Side-chain changes in a minibinder against a Streptomyces DUF2190 protein

The target, a DUF2190 domain-containing protein from Streptomyces, or possibly one domain of it: MCTTGAVRPCGSDYAENFDTAEGAEPGTVLVIGENGLFAPCSDEYDTSATGVVSGAGGLNPGNVLEGETKGPHHVTVALAGQVYVKADAAYGAISVGDLLTTSPHDGFAMRVADRPRAVGAIIGKALSSLAGGTGLVRMLVANS

The starting design, a 71-residue minibinder: SSSSSSSRDNFKKAKKKLRKIIKRFQKRLKELRQGAGSEDDRDEIRQLQSVLRRLRRIYRKLERASARRSS

Predicted starting complex, target first:
């Protein structure tokens, strides 16, 4: 649960910049592409998943570690803390507490229905819900 | 000609970046654990440990992806 004002502000997270093959909007779920650049996910339970582009819903990282990029395209990837992720409930309604993984919808997360299949592909845990369609879901990045 | 070479360079660059950050965070953790009487650093230690776990995971995924290219 995120607490405000008393101990830590919401959205305190760690992030790092990585090179991509093309621009990706905040909230996009990323995988390692075959060319060595980060790219939007395109398959369910993708074990090459790396994280989510920071900045969706105005929730920015509190700490960007190196900050430097050398390529023409780069994204800030959340490494810890909370982030809004683009999610698609067509693969199952998302409830608070659900684990999230890559989906067949390019750049979108879906809920994990089969935890053994998600080993190595979990990107976080839902902190908000999505009953249908697509939308932003608040997610805790630092989960197992 | 250069596209295969470019991919190899991308993997090397990403792995090198991660090694630098991991080394820096390992050093910071060592400093925090060696600090006298600092229990307030407990939350920072937990956060850095979490970040290190994720960075190491990404590094392993990069190594696996680059190895698949060579076969």
């Amino acid at each position: 649960m995120c607490t405000t004002g008393a101990v830590r502000p919401c959205g305190s997270d760690y992030a790092e910049n990585f090179d991509t093959a093309e621009g990706a909007e905040p909230g996009t779920v990323l995988v390692i592409g075959e060319n060595g650049l980060f790219a939007p996910c395109s398959d369910e339970y993708d074990t090459s998943a790396t994280g989510v582009v920071s900045g969706a819903g105005g929730l920015n990282p509190g700490n960007v570690l190196e900050g430097e990029t050398k390529g023409p395209h780069h994204v800030t990837v959340a490494l810890a803390g909370q982030v809004y992720v683009k999610a698609d409930a067509a693969y199952g309604a998302i409830s608070v507490g659900d684990l999230l993984t890559t989906s067949p919808h390019d750049g979108f997360a879906m809920r994990v229905a089969d935890r053994p299949r998600a080993v190595g592909a979990i990107i976080g845990k839902a902190l908000s819900s999505l009953a249908g369609g697509t939308g932003l879901v608040r997610m805790l990045v630092a989960n197992s | 000609s250069s596209s295969s070479s470019s991919s190899r360079d991308n993997f090397k660059k990403a792995k090198k970046k991660l090694r630098k950050i991991i080394k820096r965070f390992q050093k910071r953790l060592k400093e925090l654990r060696q600090g006298a009487g600092s229990e307030d650093d407990r939350d920072e230690i937990r956060q850095l440990q979490s970040v290190l776990r994720r960075l190491r995971r990404i590094y392993r995924k990069l190594e696996r992806a680059s190895a698949r290219r060579s076969s």

The site is a patch of strands and loops that the binder covers with two helices. Helix 1 passes over target residues N35 to L37, E16, F18, L65 and E66. Helix 2 crosses target L79 and T50 and reaches the loop around target S48. Both helices meet target Y14. Every structure and every verdict on binding here comes from computation, and none from experiment.

Each variant is made from the running best, initially the starting design, and compared with it. Changes always refer to the binder.

Variant 1 combines F11→Q in helix 1 with Q47→H in helix 2, and is predicted to impair binding severely. Beforehand, the F11 ring lies against target E34, N35 and G36, while Q47 rests on target Y14. Afterward, the binder cannot be placed with confidence, so there are no new contacts to interpret. Losing a flat hydrophobic side chain could contribute, but either change may be responsible. Both are discarded.

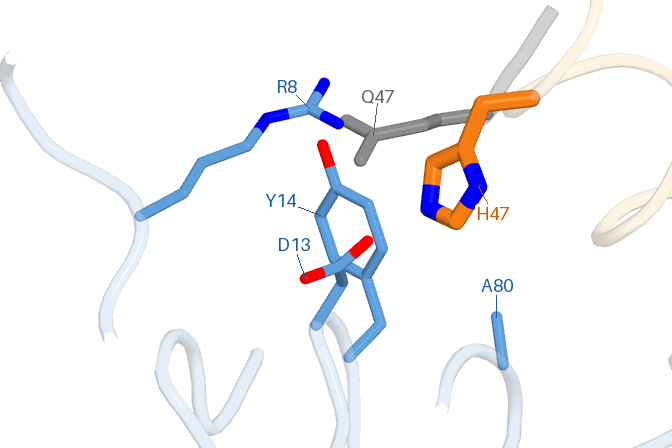
Q47→H near target R8, D13, Y14 and A80, with the old side chain in gray, the new one in orange and target residues in blue. Throughout, dashed lines are the polar contacts of just the one model drawn; only those that persist from model to model count as bonds in the text.

Variant 2, with K13→E in helix 1 and L55→D in helix 2, is a poorer predicted binder. Position 13 has no consistent contact in either form. L55 leans on target L79, which the aspartate hardly reaches, and the salt bridge from binder K20 to target E66 disappears. Both changes make the binder more negative opposite a site with several acidic residues, a possible cause that cannot be pinned on either one. Neither is kept.

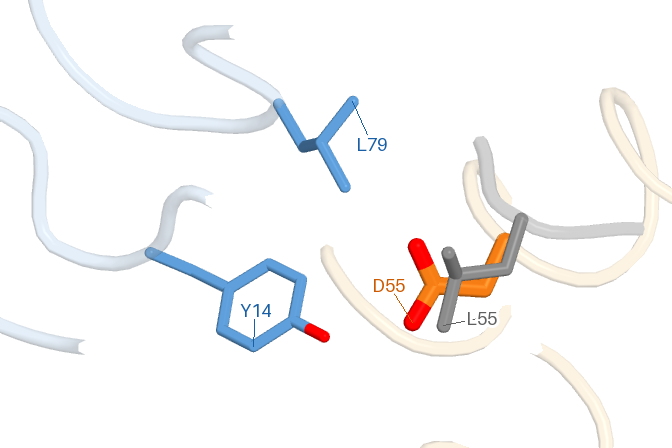
L55→D beside target Y14 and L79.

Variant 3 makes the change R69→N at the end of helix 2, and predicted binding stays about level. Arginine and asparagine both only graze target E34, so the positive charge seems to have little work to do here. R69 stays.

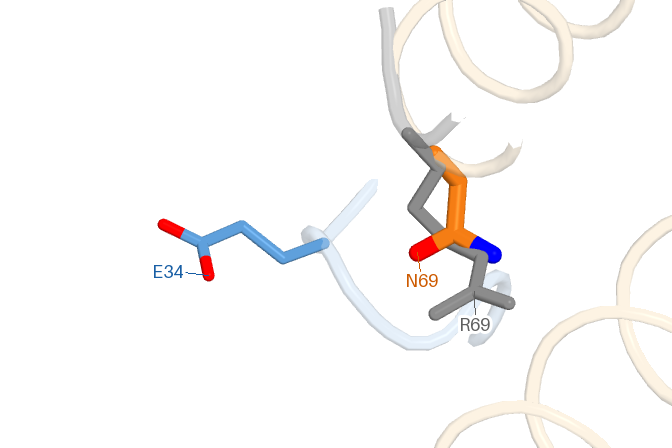
R69→N and target E34.

Variant 4 tries R69→K, and the calculation shows no real preference. Lysine preserves the charge but is just as loosely associated with target E34. A new contact between binder I21 and target L65 brings no evident benefit, and the starting design remains the running best.

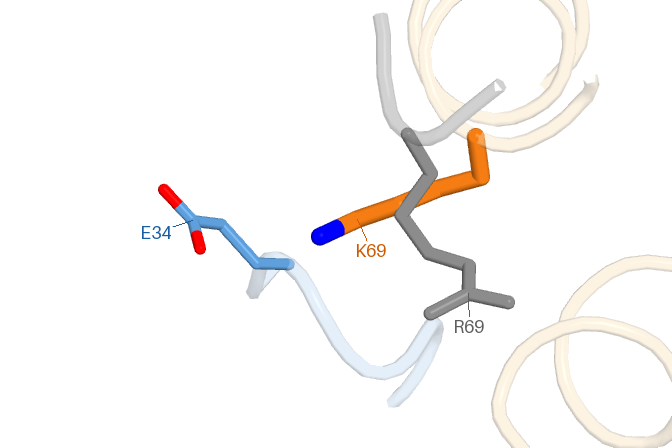
R69→K and target E34.

Variant 5 pairs R54→N with R57→I in helix 2, and is predicted to improve binding. R54 lies across target L79 and V141 and hydrogen bonds to the backbone of target T50. The shorter asparagine bonds instead to the backbone of target L79 and N143. Isoleucine settles against target N143, which R57 only brushes. Binder V51 also gains contact with target A80, and binder I21 with target L65. Shorter side chains may let the helix sit more snugly, though the credit belongs to the pair. Both are carried forward.

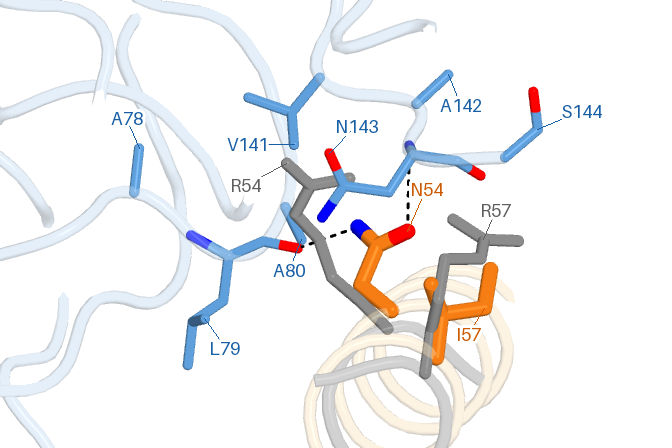
R54→N and R57→I among target L79, A80, V141, N143 and S144.

Variant 6, F11→Y with I58→N in helix 2, is disfavored by the calculation. In the running best, F11 touches target I32, N35 and G36. Tyrosine hydrogen bonds to the backbone of target G33 and E34, but of the old contacts keeps only G36. Asparagine preserves the isoleucine's contact with target T50 and adds hydrogen bonds to that residue's backbone and to target N143. Polar groups must shed water to form such bonds, so the new ones may not repay the lost hydrophobic contact. Both changes are dropped.

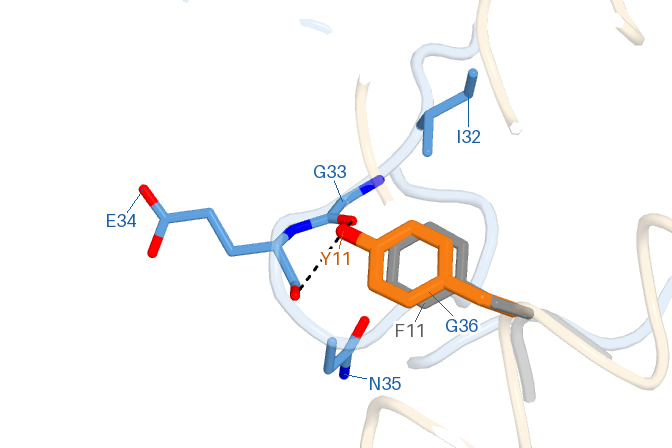
F11→Y beside target I32 through G36.

Variant 7 joins F11→H to D43→E in helix 2, and is predicted to impair binding. The smaller, more polar histidine ring retains target G36 but gives up I32 and N35, and binder I21 loses target L65. Neither acid at position 43 has a lasting contact. Suspicion therefore falls on position 11, although it is not tested alone. The running best is unchanged.

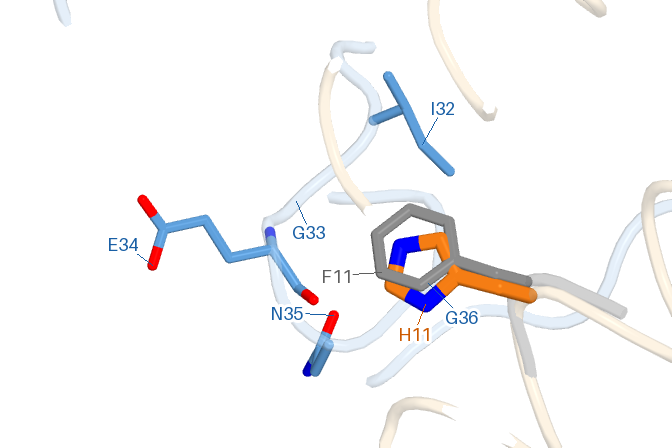
F11→H beside target I32 through G36.

Variant 8 carries N54→V alone, with essentially no effect on predicted binding. Valine trades the hydrogen bonds to the backbone of target L79 and N143 for nonpolar contact with L79. Elsewhere, binder K61 gains a hydrogen bond to target N143 and binder V51 loses target A80. The asparagine's bonds thus look replaceable, and compactness may matter more here than polarity. N54 is retained.

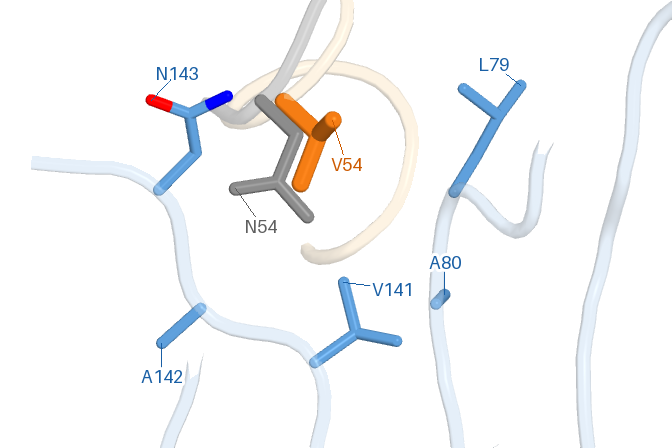
N54→V near target L79, A80, V141 and N143.

Variant 9, V51→A in helix 2, is a better predicted binder. Valine touches target Y14 and A80, whereas alanine touches target Y14 and L79. Binder E44 now meets target Y14 and hydrogen bonds to it, while the salt bridges from binder K13 to target D19 and from binder K17 to target E16 are lost. Alanine suits a helix better than valine does, and its small size plausibly lets helix 2 fit more closely around the target tyrosine. This single change enters the running best.

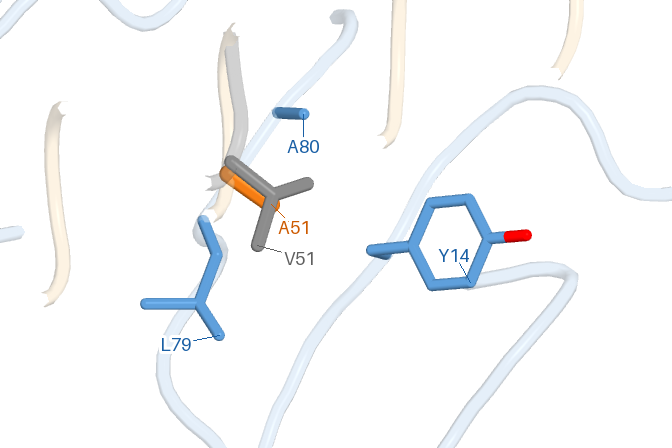
V51→A next to target Y14, L79 and A80.

Variant 10 brings together F25→Y in helix 1 with E44→N and I58→M in helix 2, and the calculation favors it. Tyrosine keeps the phenylalanine's contacts with target Y14, L65 and L79, and adds hydrogen bonds to target E16 and the backbone of target A15. Asparagine engages target Y14 as the glutamate does, without the charge. Isoleucine meets only target T50, but the longer, flexible methionine also reaches target F18 and L79. Binder I57 extends to target S144 as well. The gain may come from adding interactions while preserving the old ones, though no single change can claim it. All three are carried forward.

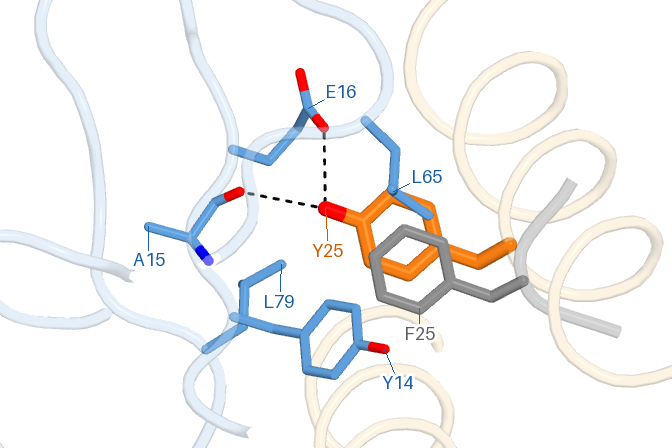
F25→Y among target Y14, A15, E16, L65 and L79.

Variant 11 introduces R19→L in helix 1 and leaves predicted binding much as it is. Neither side chain engages the target consistently, so exchanging a charge for a hydrophobic group has nothing to act on at the interface. R19 stays.

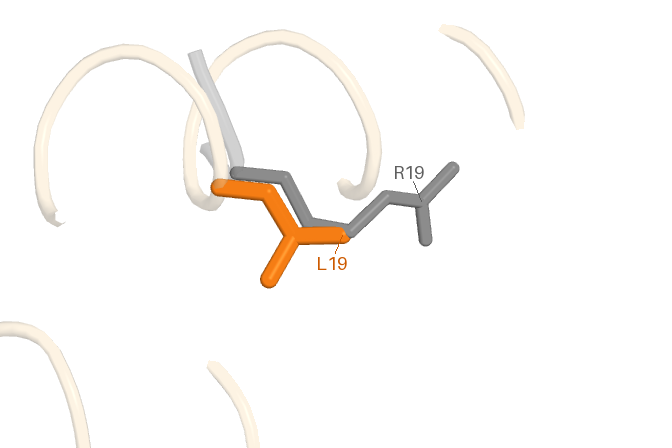
R19→L, with no target residue near enough to be drawn.

Variant 12, with F11→D, Q47→M and A51→Q, is a much poorer predicted binder. Aspartate replaces the ring's contact with target G36 by a hydrogen bond to its backbone, and binder N10 loses its bond to the backbone of target N35. Methionine stays on target Y14 and reaches A80, but gives up the glutamine's contact with target S12 and its bond to the backbone of target G81. Q51 still meets target Y14 and L79, now with a larger, polar side chain. A charge near acidic target E34, a lost hydrogen bond and crowding are all possible causes. None of the changes is kept.

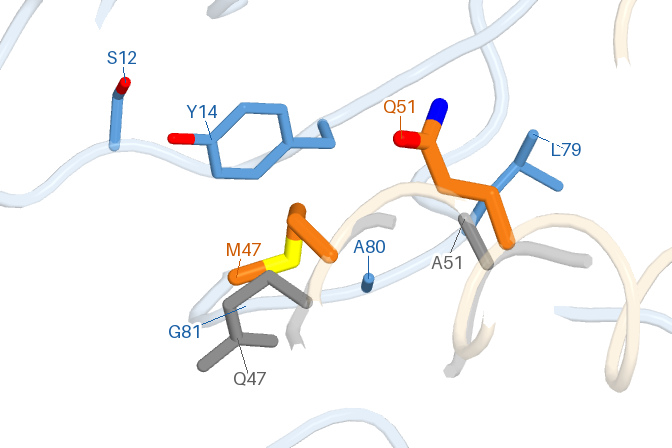
Q47→M and A51→Q near target S12, Y14, L79, A80 and G81.

Variant 13 combines Y25→F, A51→S and K61→A, and is strongly disfavored by the calculation. Phenylalanine keeps the ring contacts but cannot hydrogen bond to target A15 or E16. Serine makes only glancing contact with target Y14 and L79. K61, in helix 2, lies along target T47 and S48 and bonds to target N143 and the backbone of target T47, A49 and G120, a network that alanine cannot sustain. A lysine amine is well suited to a cluster of backbone carbonyls, so its removal may be costly, but three positions are weakened at once. All are rejected.

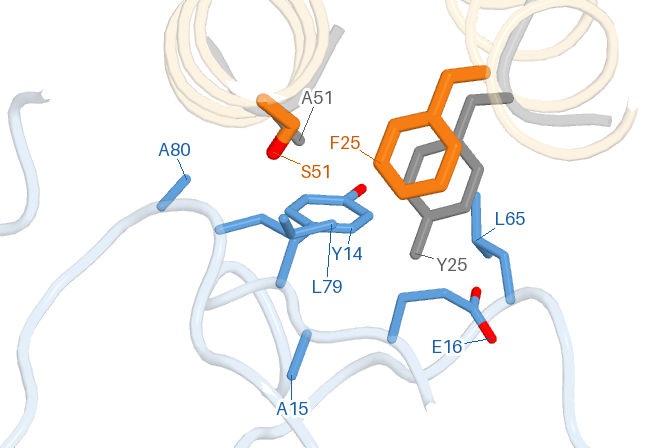
Y25→F and A51→S with target Y14, A15, E16, L65, L79 and A80.

Variant 14 makes the change R28→H in helix 1, and predicted binding holds steady. Histidine rests against target L65 as arginine does, suggesting that this contact needs no positive charge. Binder N44 loses its close contact with target Y14 at no evident cost. R28 remains.

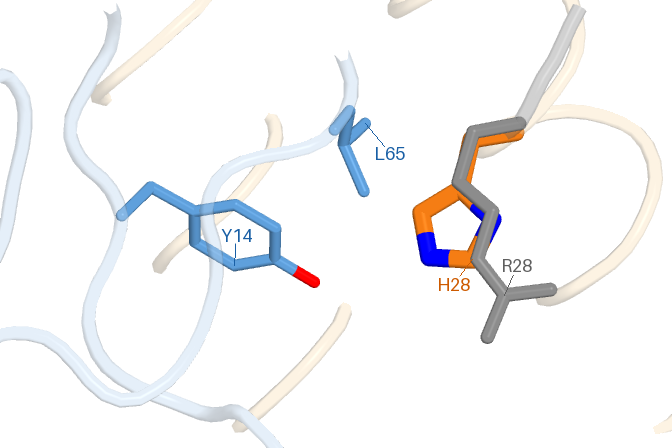
R28→H near target Y14 and L65.

Variant 15, K17→Q in helix 1 with R69→V, comes out about even in the calculation. By now K17 only skims target N17, F18, D19 and E68, and glutamine is similarly detached. In this running best R69 hydrogen bonds to the backbone of target E34, which the valine side chain cannot do. Both positions appear peripheral, and neither change is adopted.

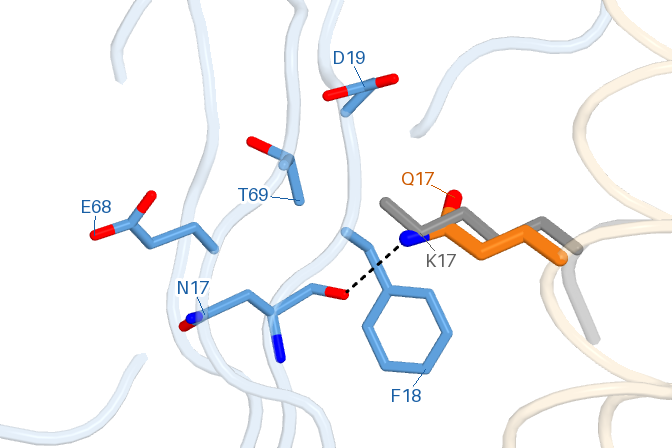
K17→Q near target N17, F18, D19 and E68.

Variant 16 combines R28→V, L55→N and, in helix 2, A65→V, with little change in predicted binding. V28 largely withdraws from target L65 and N55 from target L79, while V65 makes a contact with target I32 that alanine scarcely manages. Elsewhere, binder K17 gains target F18 and E66, and binder Y25 loses its bond to target A15. Gains may offset losses, or these contacts may each matter little. The running best stands.

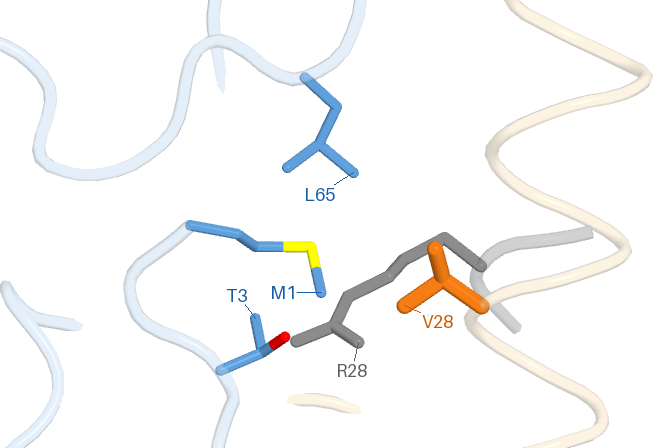
R28→V with target M1, T3 and L65.

Variant 17, R24→F in helix 1, is neither a better nor a poorer predicted binder. Arginine lies against target L65 and hydrogen bonds to its backbone, and phenylalanine keeps only the nonpolar contact. A ring against a leucine may compensate for the missing bond. R24 is retained.

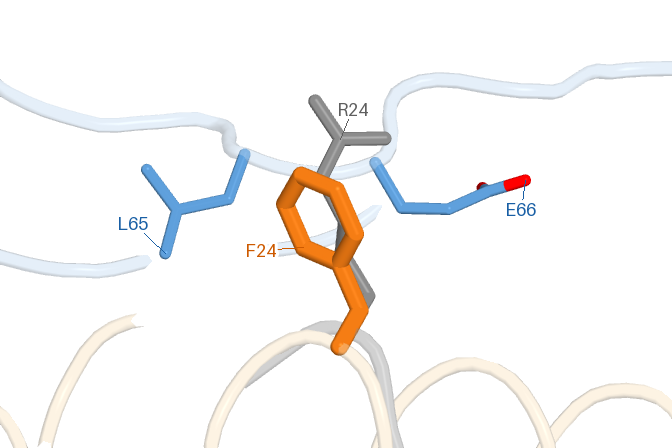
R24→F beside target L65 and E66.

Variant 18 pairs I21→Q in helix 1 with R69→V, and predicted binding barely moves. Isoleucine touches target E16 and F18, and glutamine only E16, which binder K17 now meets too. Valine again forfeits the bond to target E34. Position 21 seems to tolerate a polar side chain, perhaps because binder L18 and M58 also cover target F18. Neither change is kept.

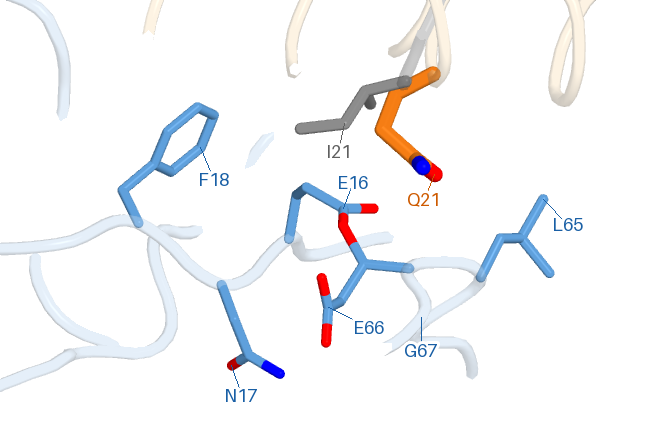
I21→Q near target E16, F18, L65 and E66.

Variant 19, R28→T with L55→D, is roughly neutral in the calculation. Threonine maintains contact with target L65, while aspartate again falls short of target L79. Binder Y25 loses target Y14 and A15, and binder M58 picks up target F38. Since L55→D is tolerated here, the predicted loss in variant 2 may reflect K13→E or the earlier background, which lacks the contacts that A51 and M58 make with target L79. Neither change is adopted.

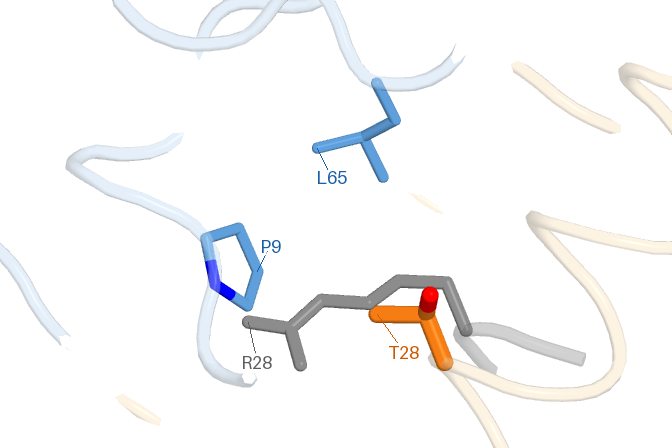
R28→T with target P9 and L65.

The best design overall is variant 10, a far better predicted binder than the start, with a confidently modelled interface. It carries F25→Y, E44→N, V51→A, R54→N, R57→I and I58→M.

Its sequence is: SSSSSSSRDNFKKAKKKLRKIIKRYQKRLKELRQGAGSEDDRDNIRQLQSALRNLRIMYRKLERASARRSS

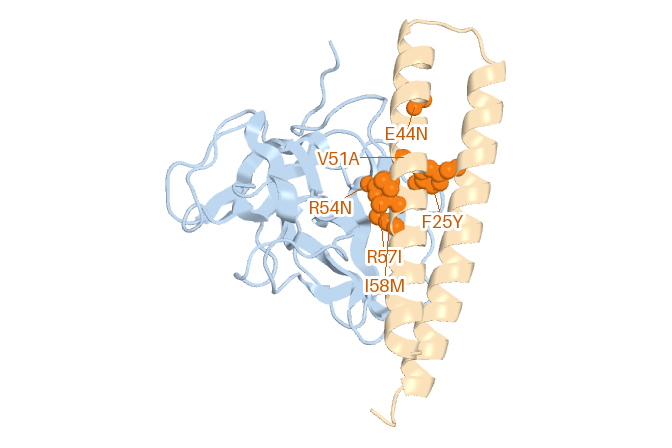
The final complex, with the target in pale blue, the binder in pale orange and the side chains that differ from the start as orange spheres.

The predictions favor a binder that fits closely around target Y14 and L79 and covers target F18. The clearest lesson is alanine over valine at binder position 51, the only improvement traced to one change. Around it, the favored design has a tyrosine at 25 that offers both a ring and a hydrogen-bonding hydroxyl, a flexible hydrophobic methionine at 58, and amides at 44 and 47 against target Y14. It also has a compact asparagine or valine at 54 and an isoleucine at 57. Support for these choices comes mostly from combined changes.

At the flanks, the predictions favor keeping phenylalanine at binder position 11, over target G36, and lysine at 61, among the backbone carbonyls near target T47. Every variant that replaces F11, Q47 or K61, or puts a polar side chain at 51 or 58, is a poorer predicted binder, though always alongside other changes. Those are the changes to avoid, along with trading hydrophobic contact for hydrogen bonds on the assumption that more bonds must help. Binder positions 17, 19, 21, 24, 28, 65 and 69, and position 55 in the later background, accept the substitutions tried with little predicted effect.